# Reading a minibinder's interface, side chain by side chain

The starting design is a 94-residue helical minibinder that lays its second helix against an arginine-rich face of its target, a CATRA-Associated Small Protein domain-containing protein from Nonomuraea.

Target: MDRARAVTILRAISGYQLSEGRWARVDRALRALEEAARSGDQRAAALAVRDLDLVGPVRLRNRHGDPPRRPIPEETRERLNRLVVEFEEREPAEDG

Starting design: SETLAELIYREYERAGGEVDVNDIVYAAFKYKEANGITKIEEMSASFIKNAVKAVLRRIAEESDDEDVEFDEEDAELDAEGAYNYFIYLWRLTQ

Here is the predicted structure of the unmutated complex.
């Protein structure tokens, strides 16, 4: 799992304005990433980062409605921040 | 079992009435995983296009706004973009 890419994605998410439903998707992916990191499961971590990457900015204009958006919920922000700190503190020395 | 169109529509509902390429790609991965799909040709551009057209047509039909109408060309462009990104991420995460 590419830790630098993951941190870039996590930091971008911290500033998003999303609907409640999209924040629920973010929180589920963050929980999956926490579990993958705890268990050392690199494949599960990559899939969680993929799901987080898929929350990013709208890429097409086919919207219907304008749902209420809100900043990152407090519990989600705390989980996100813990992951950022973990990935920066535990970044291994790269050979090569 | 749920179709890809049903999964995309569910993400549209969960988002509070909006859908984009990232939602389509997310739904495609959930469909792939739920059905144990391992062959790229089972998730073809045509398959995704048909699901996207069905959802966008349904959204247009549900709208009372005459300015909201189904545009097949836009739907095909959106589906093509979603397909390319989906395949890219699929290969990245294998």
């Amino acid at each position: 799992m590419d830790r630098a890419r993951a941190v870039t994605i996590l930091r971008a998410i911290s500033g998003y304005q999303l609907s409640e439903g999209r924040w629920a998707r973010v929180d589920r992916a963050l929980r999956a990433l926490e579990e993958a990191a705890r268990s050392g499961d690199q494949r599960a971590a990559a899939l969680a980062v993929r799901d987080l990457d898929l929350v990013g900015p709208v890429r097409l204009r086919n919207r219907h409605g304008d749902p209420p958006r809100r900043p990152i919920p407090e519990e989600t922000r705390e989980r996100l921040n813990r992951l950022v700190v973990e990935f920066e503190e535990r970044e291994p020395a790269e050979d090569g | 079992s749920e179709t890809l169109a049903e999964l995309i529509y569910r993400e549209y509902e969960r988002a509070g009435g909006e859908v984009d390429v990232n939602d389509i790609v997310y739904a495609a991965f959930k469909y792939k995983e739920a059905n144990g799909i391992t062959k790229i040709e089972e998730m073809s551009a045509s398959f995704i296009k048909n699901a996207v057209k069905a959802v966008l047509r349904r959204i247009a039909e549900e709208s009372d706004d005459e300015d909201v109408e189904f545009d097949e060309e836009d739907a095909e462009l959106d589906a093509e973009g979603a397909y390319n990104y989906f395949i890219y991420l699929w290969r990245l995460t294998q």

The binder's N22, V25, Y26 and F29 gather around target L54, while its acidic side chains pair with target R22, R25 and R50. Helices 1 and 4 add contacts of their own. All structures and binding effects here are computed, not measured.

Each candidate is compared with the reference, the best design so far.

## 1. Positions 15 and 29

Which way does binding move with A15->L and F29->E? It is predicted to deteriorate.

In helix 1, leucine trades alanine's backbone hydrogen bond to target S19 for contact with target G21, R22 and R25. In helix 2, glutamate forms a salt bridge with target R50 but gives up phenylalanine's contact with target L54. The binder also repositions. Lost hydrophobic cover may contribute, though either replacement could be responsible.

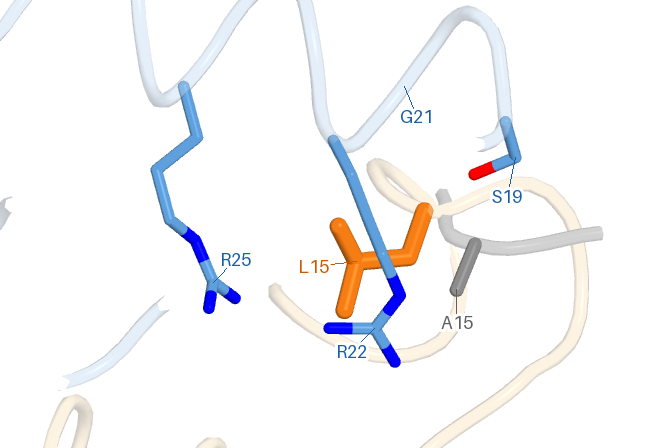
A15->L, with the old side chain gray, the new one orange, and target S19, G21, R22 and R25 blue. Each close-up shows one of several predicted models, with close polar atoms joined by dashes; the text counts only contacts that most of the models share.

## 2. Positions 22 and 25

Could N22->S with V25->F cost the binder some grip? Yes, the predicted grip loosens sharply.

Both original helix 2 residues touch target L54, and the asparagine hydrogen-bonds to the backbone of target G56. The candidate cannot be placed reliably. Serine may be too short for that bond, or phenylalanine too bulky for the space.

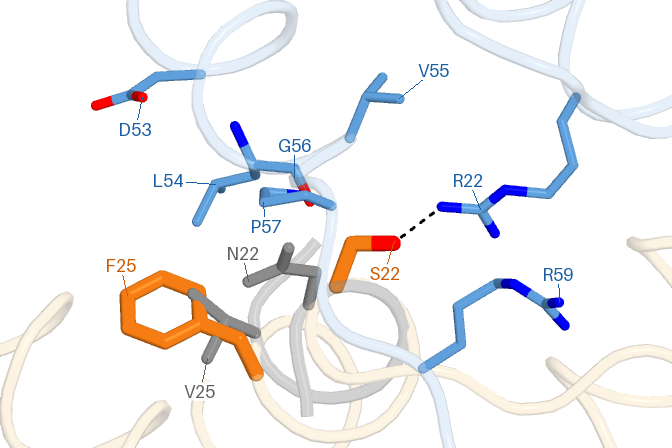
N22->S and V25->F, with target residues including L54 and G56.

## 3. Positions 15 and 21

Do A15->N and V21->I hurt or help? Together they help predicted binding, and this candidate becomes the reference.

In helix 1, asparagine keeps the backbone hydrogen bond to target S19 and adds contact with target R22. In helix 2, valine touches target L60, but isoleucine finds no lasting partner. A polar residue plausibly suits the surroundings of position 15, although neither replacement is tested alone.

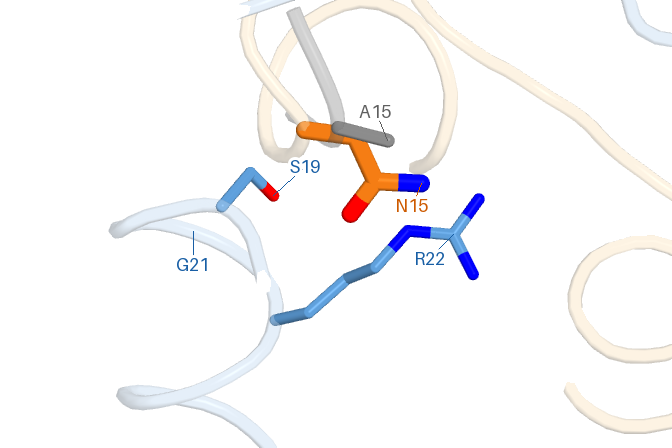
A15->N beside target S19, G21 and R22.

## 4. Position 26

Is it true that Y26->D would impair recognition of the target? Yes, predicted recognition suffers badly.

This helix 2 tyrosine lies against target R25, D51 and L54. With aspartate, no dependable bound arrangement emerges. The likely problem is losing a broad aromatic surface while putting a negative charge near target D51.

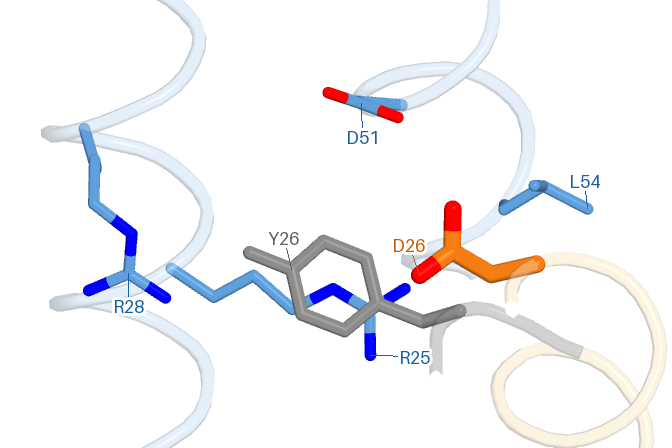
Y26->D among target R25, R28, D51 and L54.

## 5. Positions 19 and 85

In which direction do V19->I and Y85->R take binding? Modelled binding improves, and both are carried forward.

In the loop before helix 2, valine's packing and backbone hydrogen bond with target H64 give way to isoleucine's glancing contacts with target R22, L60 and H64. In helix 4, tyrosine's contact with target L54 is exchanged for arginine's salt bridge to target D53 and a hydrogen bond to that residue's backbone. Binder I21 also gains a backbone hydrogen bond with target V58. The charge pairing is an appealing explanation, but the replacements share the result.

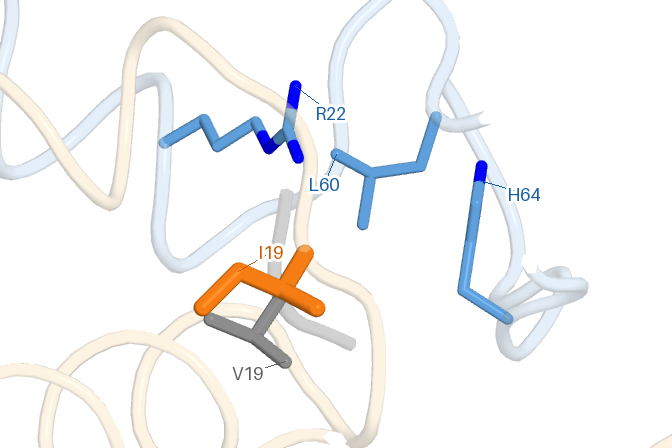
V19->I near target R22, L60 and H64.

## 6. Positions 19 and 23

Might I19->T and D23->F loosen the binder's hold? Yes, the hold is expected to weaken.

Threonine settles against target L60, which the loop's isoleucine only grazes. In helix 2, however, phenylalanine removes aspartate's salt bridges to target R22 and R25 and merely brushes target R22 and L54. Binder E11 loses its bridge to target R25 too, so lost charge pairing is a plausible cause.

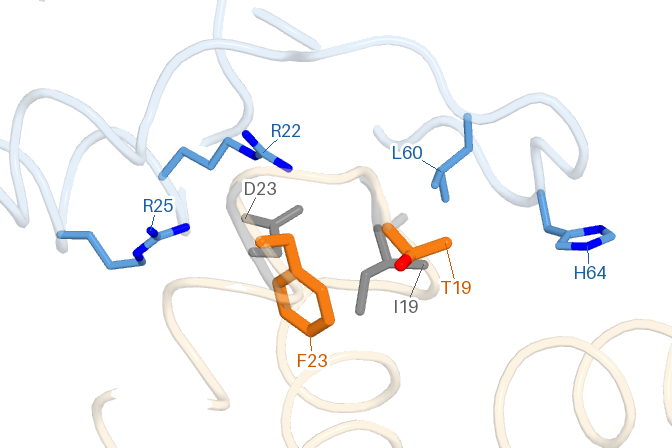
I19->T and D23->F with target R22, R25, L60 and H64.

## 7. Isoleucine at position 22

Does N22->I help or hurt? It hurts predicted binding severely.

Isoleucine keeps asparagine's contact with target L54 and also touches target R22, V55 and G56. But its side chain cannot hydrogen-bond to the target G56 backbone, and binder D20 loses its salt bridge to target R22. Extra packing apparently cannot replace these polar links.

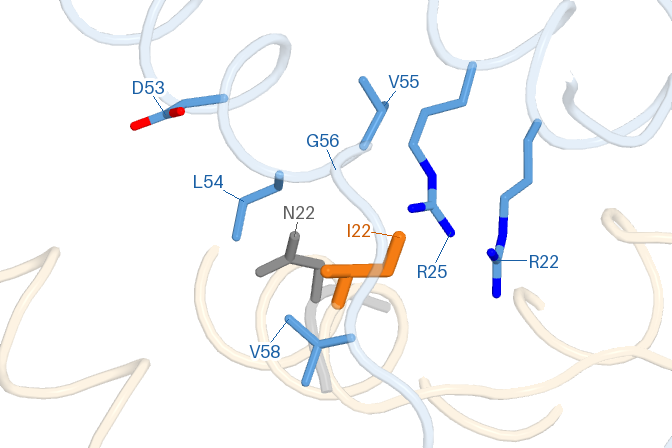
N22->I with target residues including R22, L54, V55 and G56.

## 8. Positions 21 and 23

Would it be fair to say that I21->A with D23->R impairs recognition? Yes, computed recognition declines.

At the start of helix 2, alanine loses isoleucine's contacts with target V58 and L60, including the backbone hydrogen bond. Arginine reaches the backbone of target L54, V55 and G56, but replaces aspartate's salt bridges with a positive charge beside target R22. The binder sits differently, perhaps reflecting both repulsion and lost packing.

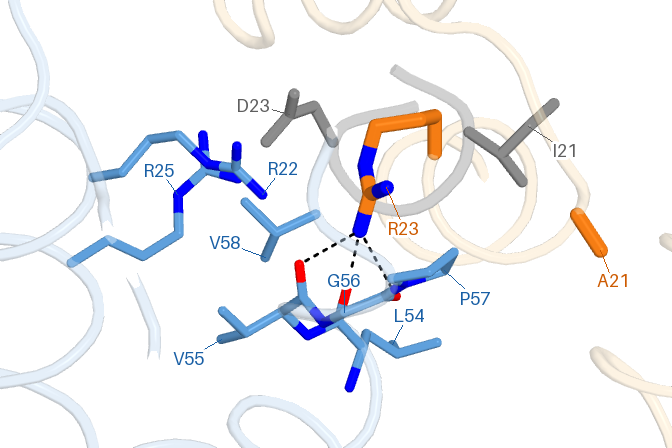
D23->R and I21->A with target residues including R22, R25, G56 and V58.

## 9. Valine at position 22

How does binding change with N22->V? It deteriorates greatly in the prediction.

Valine rests against target L54, V55 and V58, but asparagine's hydrogen bond to target G56 disappears, as does binder R85's bond to the target D53 backbone. As with isoleucine, a branched hydrocarbon seems a poor substitute for an amide facing backbone atoms.

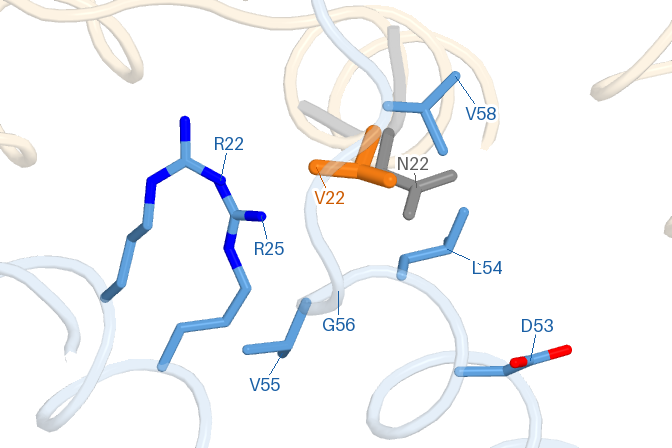
N22->V with target residues including L54, V55, G56 and V58.

## 10. Position 23

Could D23->E weaken the grip? No, the predicted grip stays about as before, and the reference keeps aspartate.

The longer glutamate preserves the salt bridges to target R22 and R25 and adds packing against the former. Nearby contacts rearrange, but charge appears to matter more here than exact length.

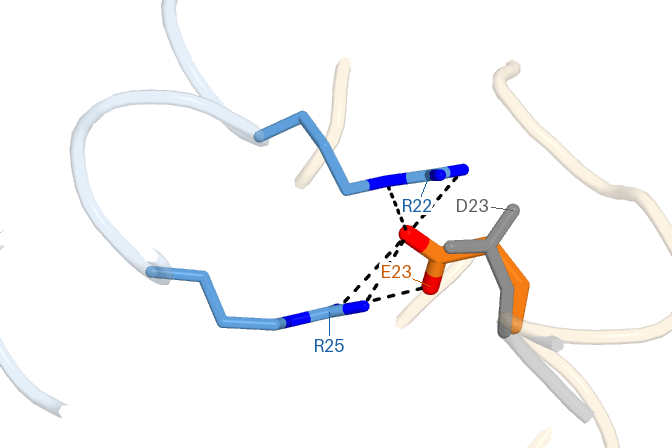
D23->E facing target R22 and R25.

## 11. Positions 14 and 26

Is R14->N with Y26->K a help or a hindrance? It is a large hindrance to modelled binding.

The helix 1 replacement removes a positive charge near target R28, which ought to ease repulsion. Lysine, though, removes the ring lying against target R25, D51 and L54, and the candidate has no trustworthy placement. Together with candidate 4, this points toward the lost tyrosine, without ruling out an effect at position 14.

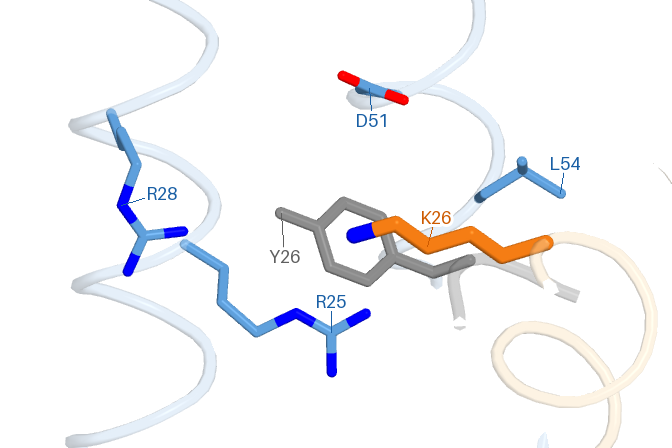
Y26->K among target R25, R28, D51 and L54.

## 12. Positions 56 and 75

Is it true that L56->A and A75->I would harm recognition? No, predicted recognition holds roughly steady, and the reference is unchanged.

Alanine in helix 3 drops leucine's faint contact with target N62. In helix 4, isoleucine skims target R61 where alanine skims target N62. Both positions seem peripheral. Binder I21 also loses its links to target V58 and L60, and the contacts do not explain why that costs so little.

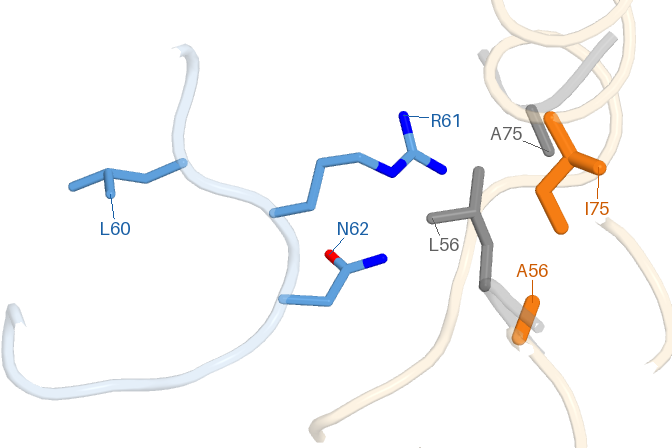
L56->A and A75->I near target L60, R61 and N62.

## 13. Position 18

Where does E18->Y send binding? Upward, according to the prediction, making this the new reference.

The loop's glutamate forms salt bridges with target R22 and R69, but also sits near the negatively charged target D66. Tyrosine gives up those bridges and lies against target H64 and P67, while binder N15 gains a hydrogen bond to target S19. Ring packing and relief from repulsion may outweigh the lost charge pairs.

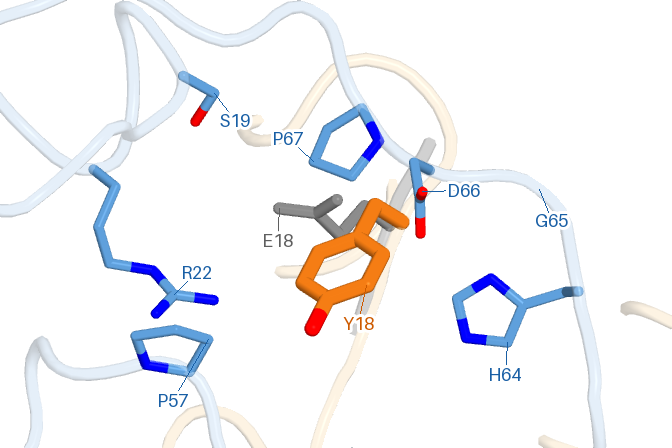
E18->Y with target residues including R22, H64, D66 and P67.

## 14. Position 74

Does D74->N cost any grip? No, the computed grip is much the same, and the replacement is not kept.

In helix 4, aspartate and asparagine both rest against target R61. The similarly sized amide preserves that contact, suggesting that the negative charge contributes little.

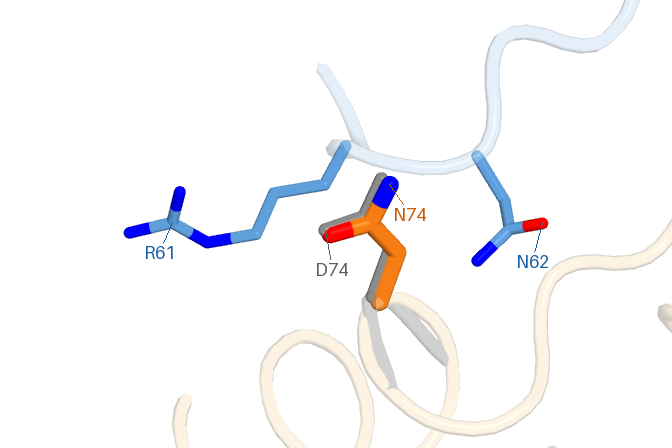
D74->N beside target R61 and N62.

## 15. Position 85

Will R85->I hurt or help? It is predicted to hurt binding.

Isoleucine makes no persistent target contact, whereas arginine reaches from helix 4 to both the side chain and backbone of target D53. Binder D78 also loses a hydrogen bond to target N62. This single replacement supports a role for arginine's reach and charge.

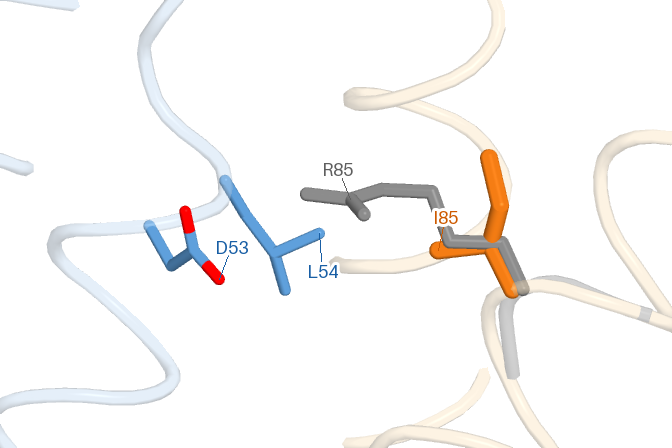
R85->I near target D53 and L54.

## 16. Positions 15 and 24

Is it the case that N15->Y and I24->F impair recognition? Yes, modelled recognition falls.

In helix 1, tyrosine swaps asparagine's hydrogen bond to target S19 for contact with target G21. In helix 2, phenylalanine meets target L60 more fully than isoleucine does. Binder E11 meanwhile loses its salt bridge to target R25. The added bulk may not repay the lost polar contacts.

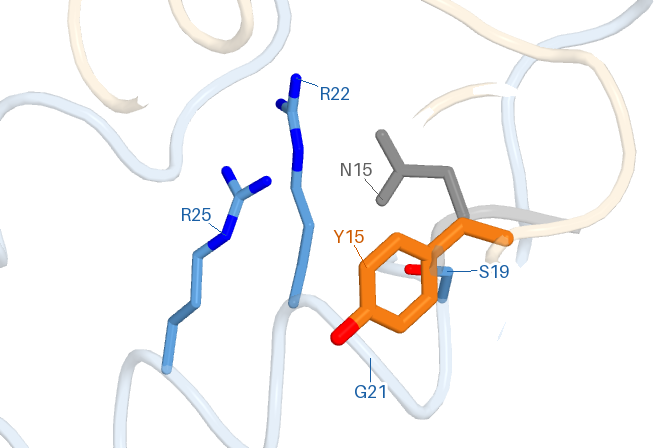
N15->Y beside target S19, G21, R22 and R25.

## What this target wants from a binder

The best design is candidate 13, which carries A15->N, E18->Y, V19->I, V21->I and Y85->R. Its predicted binding is far better than the starting design's, and its interface is modelled with confidence.

Final design: SETLAELIYREYERNGGYIDINDIVYAAFKYKEANGITKIEEMSASFIKNAVKAVLRRIAEESDDEDVEFDEEDAELDAEGAYNRFIYLWRLTQ

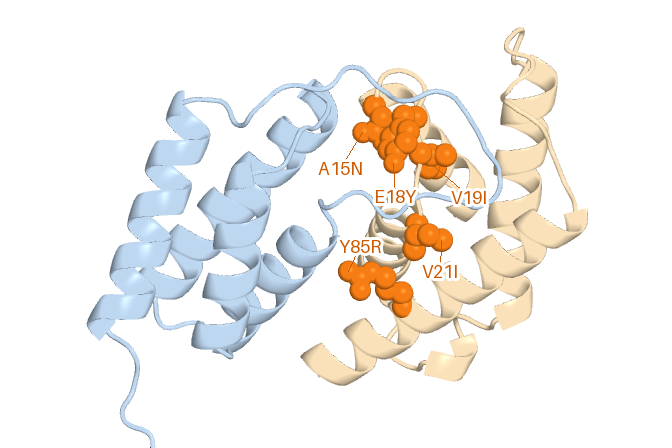
The final complex, with the target pale blue, the binder pale orange, and side chains that differ from the start as orange spheres.

The predictions favor a helix 2 that surrounds target L54, with asparagine at binder position 22 to bond with the target G56 backbone and tyrosine at 26 to supply a broad ring. Binder V25 and F29 complete this patch, though neither is varied alone. Position 23 does best with an acid, either aspartate or glutamate, facing target R22 and R25.

Around that core, the predictions favor tyrosine at binder position 18 against target H64 and P67, and arginine at 85 opposite target D53. Asparagine at 15 and isoleucines at 19 and 21 belong to the best design, but their support comes only from paired replacements. Positions 56, 74 and 75 tolerate the changes tried.

The replacements to avoid, on these predictions, are branched hydrophobic residues at 22 or 85, charged residues at 26 and, more tentatively, bulky residues at 15 or loss of the acid at 23.